Biochemist: The target is the Flavobacteriaceae protein annotated as polyketide cyclase / dehydrase and lipid transport.

Target sequence: MTYTTEIIIDRPREEIIKVFEDSSLLPHWQRGLKRSRVISGKEGEVGSKRKLYISIEGQSIKMTETIIKKNLPEEWHGNYTAKGMESIQKNYFEAIEDHKTKWTSYSEFKFSGFMKLISKLLPDIFKKRSVLVQQDFKAFIEEGKSVKTN

Starting minibinder: GLTVEQVDDKMKKFTIFVEHIEKGRNPKKYEEGIFAYQWFLMVTQDLIVALGGRDPDLDRKLRKLYRRILRRIKELKRKLKALNQ

Structural biologist: Every structure and binding change here is a computer prediction, not an experimental observation.

Biochemist: In binder helix 2, W39 touches target M85, M115 and F126, and M42 touches target I61 and R129. How does W39->I + M42->Q stack up against the start?

Structural biologist: Behind it in predicted binding, so the start remains the reference, our best design so far. The variant has no reliable placement on the target, and I can't separate the two substitutions.

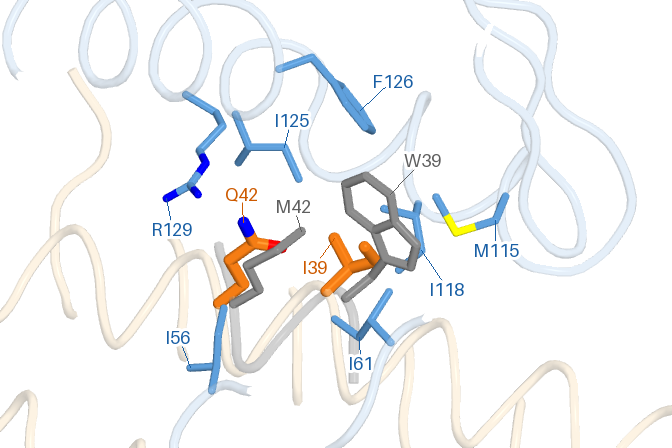
W39->I + M42->Q near target I61, M115, F126 and R129, with old side chains gray, new ones orange and target residues blue. Here and below, any dashes link polar atoms that lie close in one sampled model; only those that persist from model to model count as bonds in the text.

Biochemist: Binder E32 in helix 2 rests against target F114, and K77 in helix 3 hydrogen-bonds to target Q59. Would E32->G + K77->L bind any differently?

Structural biologist: Yes, more weakly in the prediction, with no dependable pose. Glycine may loosen the helix, and leucine cannot make lysine's hydrogen bond, so either could contribute.

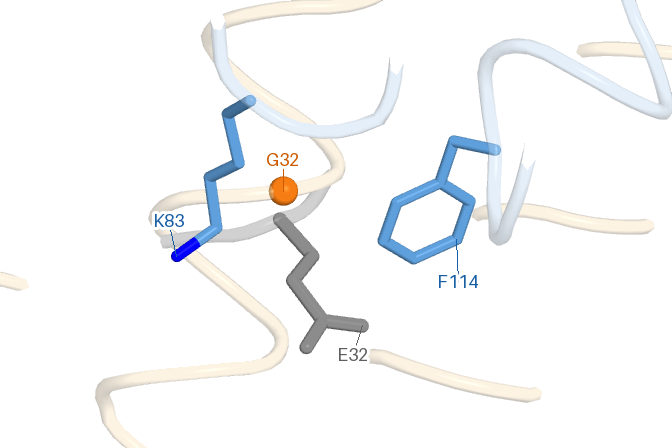
E32->G beside target K83 and F114.

Biochemist: F14 in binder helix 1 lies against target L117 and L121. Would F14->R be a step backward?

Structural biologist: No, a predicted step forward, and it becomes the reference. The arginine has no steady partner here. Binder V7, I16 and H20 gain contacts with target L122, L117 and F114 respectively, while binder K10 and E32 lose contacts. That exchange doesn't clearly explain the gain.

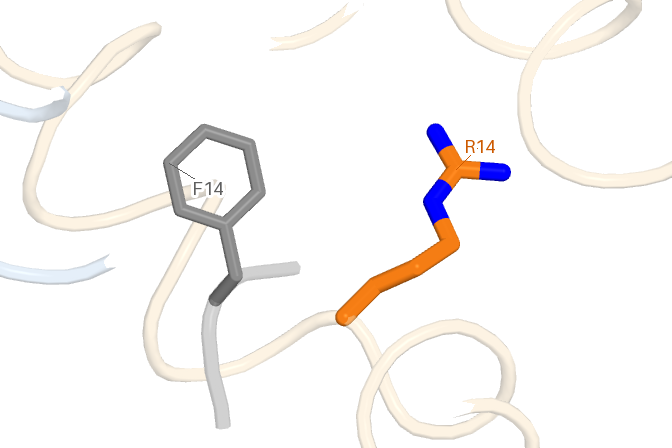
F14->R, with the old binder overlaid on the new pose.

Biochemist: Binder G24 ends helix 1 and R25 lies in the following loop, neither steadily touching the target. Describe how G24->N + R25->V binds compared with the reference.

Structural biologist: It is predicted to bind more tightly, and both substitutions carry forward. The pose shifts, and both new residues meet target F114, as do binder K29 and E32, the latter hydrogen-bonding to its backbone. Enclosing that aromatic ring probably outweighs the helix 1 contacts lost.

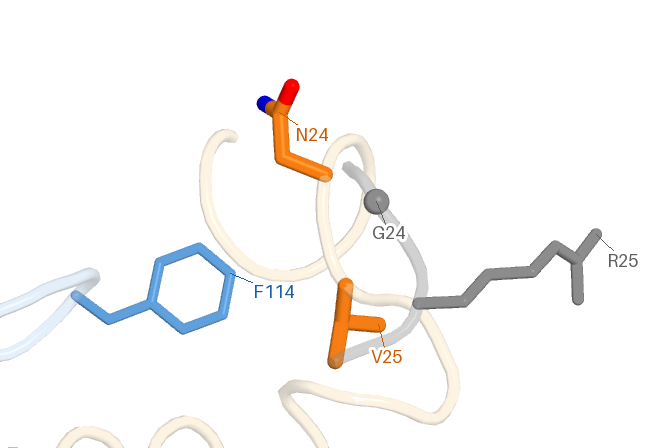
G24->N + R25->V at target F114, with the old binder overlaid on the new pose.

Biochemist: Binder W39 now touches target M115, I118, I125, F126 and R129, while Q45, further along helix 2, meets target E57. Where does W39->I + Q45->R rank?

Structural biologist: Ahead in modelled binding, making it the reference. Binder I39 keeps only target I118, which binder A36 now reaches too, and R45 forms a salt bridge with target E57. A compact side chain may seat the helix better, or the charge pair may help. Evidently I39 is acceptable here, despite its earlier showing alongside M42->Q.

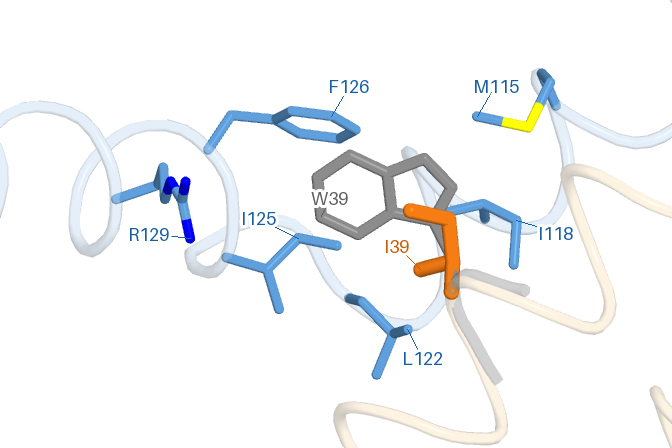
W39->I among target M115, I118, I125, F126 and R129.

Biochemist: In binder helix 2, Q38 hydrogen-bonds to target Q59 and the S60 backbone, and L41 leans on target E57 and Q59. Would Q38->R + L41->K change binding?

Structural biologist: Yes, it is expected to be much weaker. Binder K41 gains a salt bridge to target E57, but R38 merely touches target Q59, with both hydrogen bonds gone. This strand seems to value polar geometry over added charge, though neither substitution is isolated.

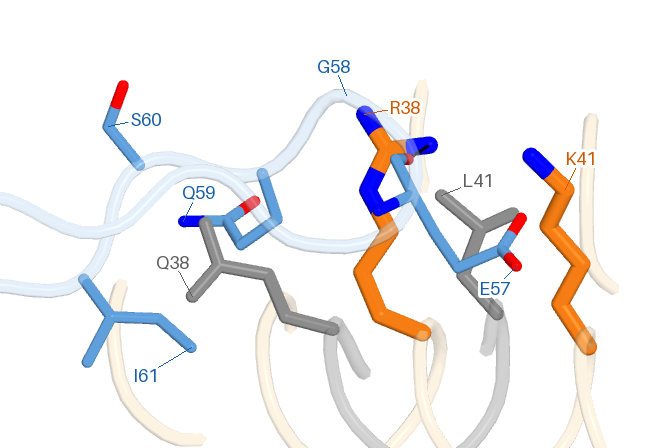
Q38->R + L41->K along target E57, Q59, S60 and I61.

Biochemist: Binder F40 in helix 2 contacts target I118, L121 and L122, and binder Q38 has those hydrogen bonds. Would Q38->L + F40->Y be a setback?

Structural biologist: Yes, computed binding worsens sharply, and no trustworthy pose emerges. Leucine cannot replace the hydrogen bonds, and tyrosine brings a hydroxyl toward a greasy patch. Either might be responsible.

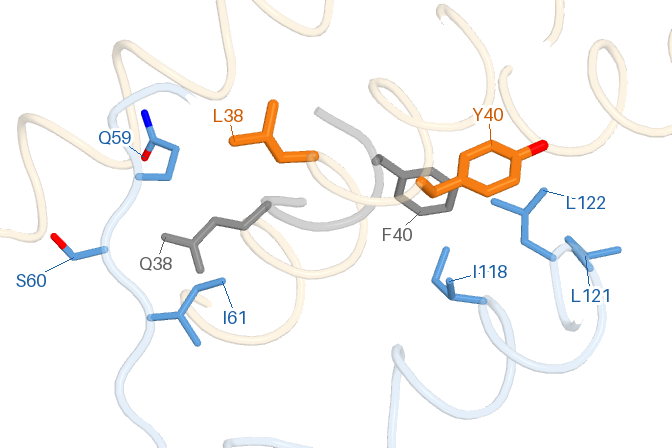
Q38->L + F40->Y near target Q59, S60, I118, L121 and L122.

Biochemist: Binder R45 has its salt bridge to target E57. How does reverting it, R45->Q, compare?

Structural biologist: It is predicted to bind about as the reference does, so R45 stays. Glutamine still touches target E57. The salt bridge apparently adds little, which points to W39->I as the source of their joint gain.

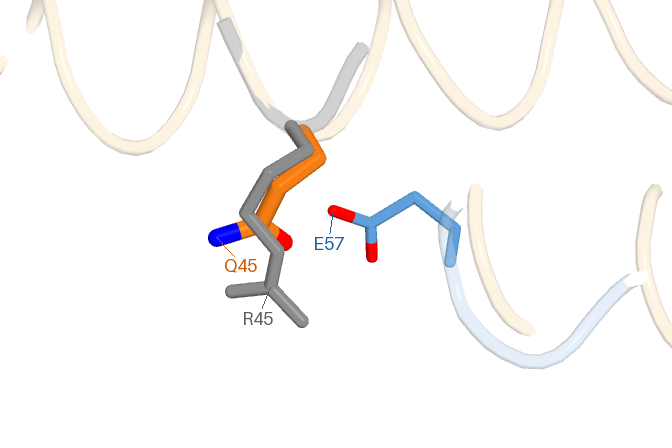
R45->Q beside target E57.

Biochemist: Binder L41 touches target E57 and Q59, and R45 pairs with that same glutamate. How does L41->N + R45->Y stack up?

Structural biologist: Behind the reference, by prediction. Binder Y45 still meets target E57, but N41 only grazes its neighbours, and binder Y66 and K77 lose their hydrogen bonds to target E57 and Q59. Leucine's bulk may support that network, though tyrosine could also disturb it.

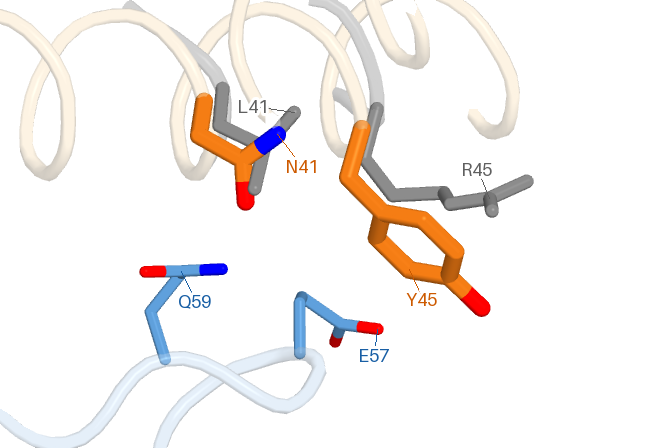
L41->N + R45->Y next to target E57 and Q59.

Biochemist: V25 in the binder loop sits against target F114. Would V25->W make a difference?

Structural biologist: Yes, predicted binding is far weaker. Tryptophan finds no lasting contact, and binder N24 also lets go of target F114. The large ring probably cannot fit where valine does.

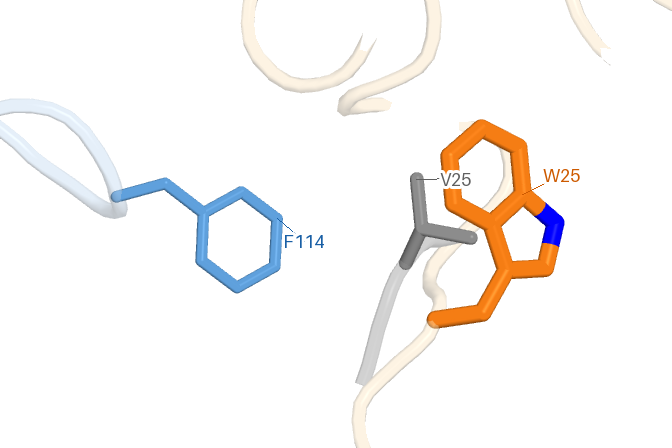
V25->W near target F114.

Biochemist: A36 in binder helix 2 touches target I118. Is A36->M a step backward?

Structural biologist: Yes, modelled binding worsens. Methionine reaches target F114, M115 and I118, but binder H20 loses target L117 and binder F40 loses target I118. The longer side chain may make its own contacts by pushing its neighbours away.

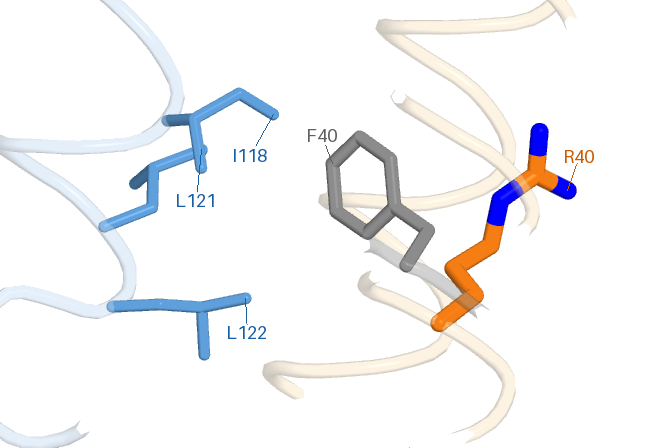
A36->M among target F114, M115 and I118.

Biochemist: Binder E32 touches target K83 and F114 and hydrogen-bonds to the latter's backbone. V43, on the same helix, touches target L122. Describe how E32->F + V43->I binds.

Structural biologist: Far more weakly than the reference, in the model. Binder I43 adds target I125, but F32 lies against target K83 and G84, away from F114. I suspect the lost backbone hydrogen bond, although the pairing leaves that uncertain.

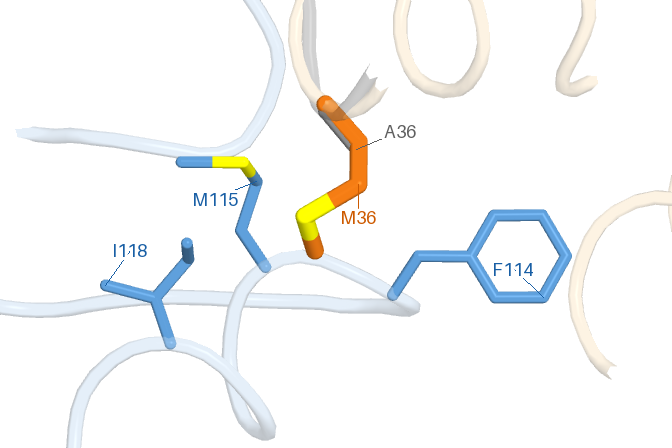
E32->F near target K83, G84 and F114.

Biochemist: With binder E32 holding that backbone and L41 against target E57 and Q59, where does E32->R + L41->I stand?

Structural biologist: Far behind on predicted binding. Binder R32 retains only target K83, a like charge, and I41 scarcely reaches target E57 and Q59. Both the missing hydrogen bond and the looser fit against the strand could matter.

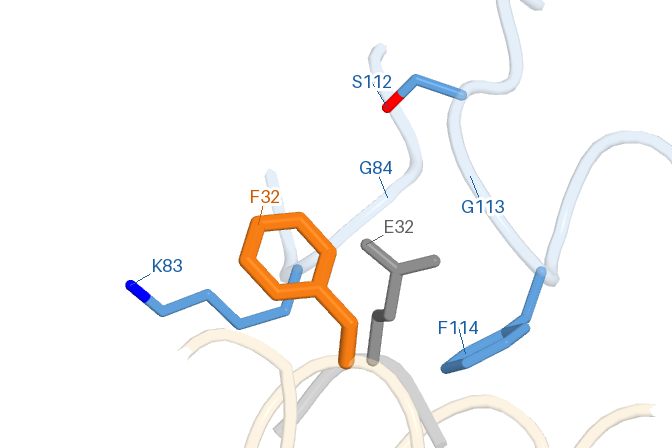
E32->R near target K83, G113 and F114.

Biochemist: Binder K29, in the loop, also contacts target F114. Would K29->I alter binding?

Structural biologist: Yes, it is computed to be much weaker. Isoleucine makes no stable contact, the pose shifts, and binder R14, H20 and N24 lose contacts while others form. Lysine's long, flexible chain may cover the ring in a way a short, branched one cannot.

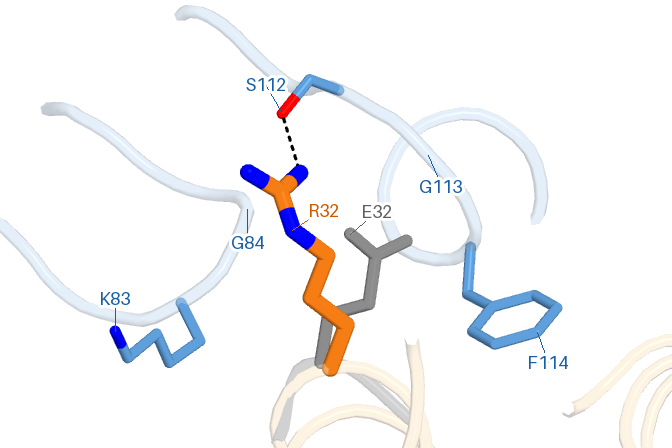
E32->R, the earlier substitution, near target K83, G84 and F114.



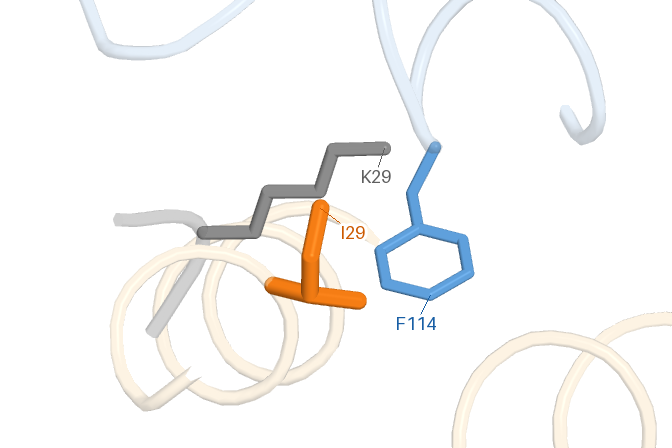
K29->I near target F114.

Biochemist: Binder F40 rests on target I118, L121 and L122, and R45 pairs with target E57. Would F40->L + R45->Q lose ground?

Structural biologist: No, it gains ground in the prediction and becomes the reference. Binder L40 only brushes target L122, and Q45 touches target E57 without a salt bridge. Some neighbouring contacts go, but binder F17 gains target F114 and I118. Since R45->Q alone is neutral, the smaller leucine probably helps, perhaps by making room for helix 1.

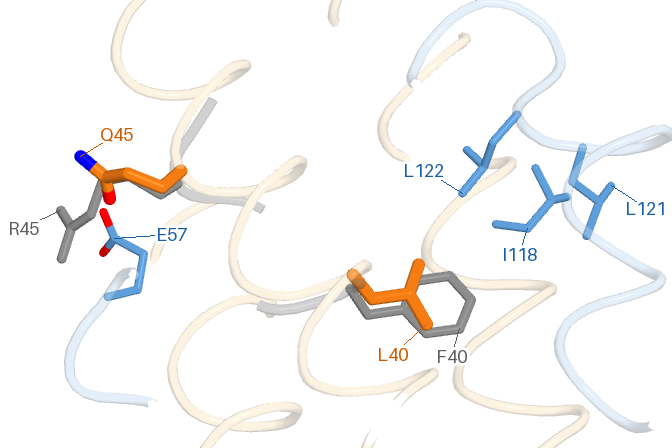
F40->L + R45->Q with target E57, I118, L121 and L122.

Biochemist: Binder E32 still touches target F114 and bonds to its backbone. How does E32->Q compare?

Structural biologist: Expected binding is essentially unchanged, so E32 stays. Glutamine preserves both interactions. Set beside the glycine, phenylalanine and arginine variants, this suggests that shape and hydrogen bonding matter more here than negative charge.

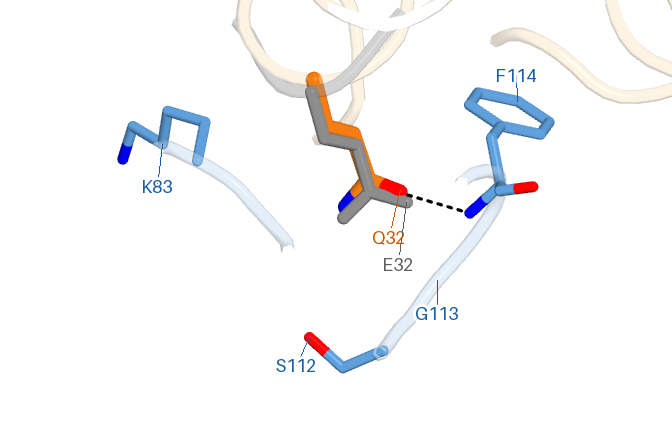
E32->Q beside target K83, G113 and F114.

Biochemist: F17 in binder helix 1 now contacts target F114, L117, I118, L121 and L122. How does F17->L stack up?

Structural biologist: Ahead in predicted binding, so it is kept. Leucine holds all those partners except target F114. Binder L40 gains target I118, while binder I16 loses target L121. A smaller hydrophobic side chain may let the helices nest more comfortably.

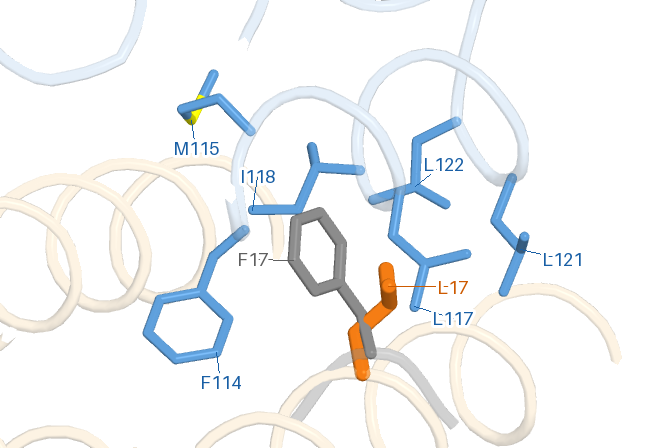
F17->L among target F114, L117, I118, L121 and L122.

Biochemist: I73 in binder helix 3 touches target Q59. Would I73->W bind any differently?

Structural biologist: Yes, more weakly, as modelled. Tryptophan still touches target Q59, but binder Q38 loses its hydrogen bond to that residue, and binder L41 loses target E57. The bulky ring probably crowds this polar site.

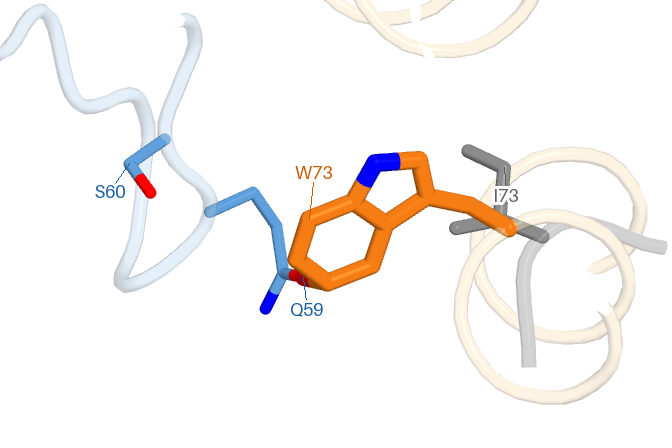
I73->W beside target Q59 and S60.

Biochemist: Which design comes out best overall?

Structural biologist: The one carrying F14->R + F17->L + G24->N + R25->V + W39->I + F40->L. It is predicted to bind far better than the start, with a confidently modelled interface.

Its sequence: GLTVEQVDDKMKKRTILVEHIEKNVNPKKYEEGIFAYQILLMVTQDLIVALGGRDPDLDRKLRKLYRRILRRIKELKRKLKALNQ

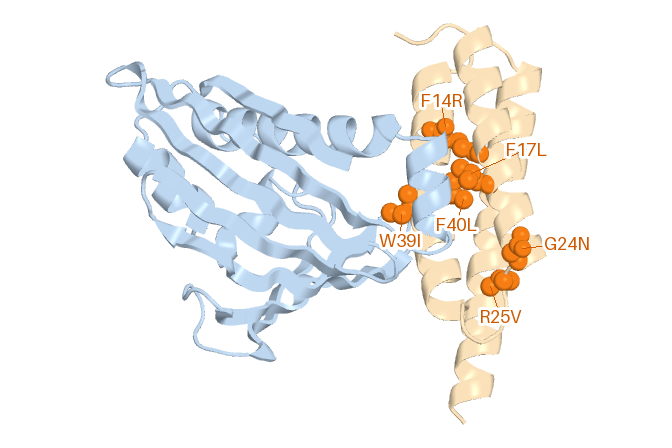
The whole final complex, with the target pale blue, the binder pale orange and side chains that differ from the start as orange spheres.

Biochemist: What does this target want from a binder?

Structural biologist: The predictions favor enclosing target F114 with binder H20, I21, N24, V25 and K29, with glutamate or glutamine at 32 to bond to its backbone. Against the hydrophobic helical surface from target M115 to I125, they favor modest aliphatic side chains: binder L17, I39, L40 and V43, with a small alanine at 36. Binder F35 spans target I61, A82, K83, M85 and M115, though no variant tests it. Arginine is preferred to phenylalanine at binder 14, for unclear reasons.

Along the strand region at target E57 to I61, they favor hydrogen bonds from binder Q38, Y66 and K77, supported by L41 and I73, while a salt bridge from binder 45 is optional. They argue against tryptophan at binder 25 or 73, methionine at 36, isoleucine at 29, arginine at 40, and combinations that sacrifice the hydrogen bonds at 32 or 38.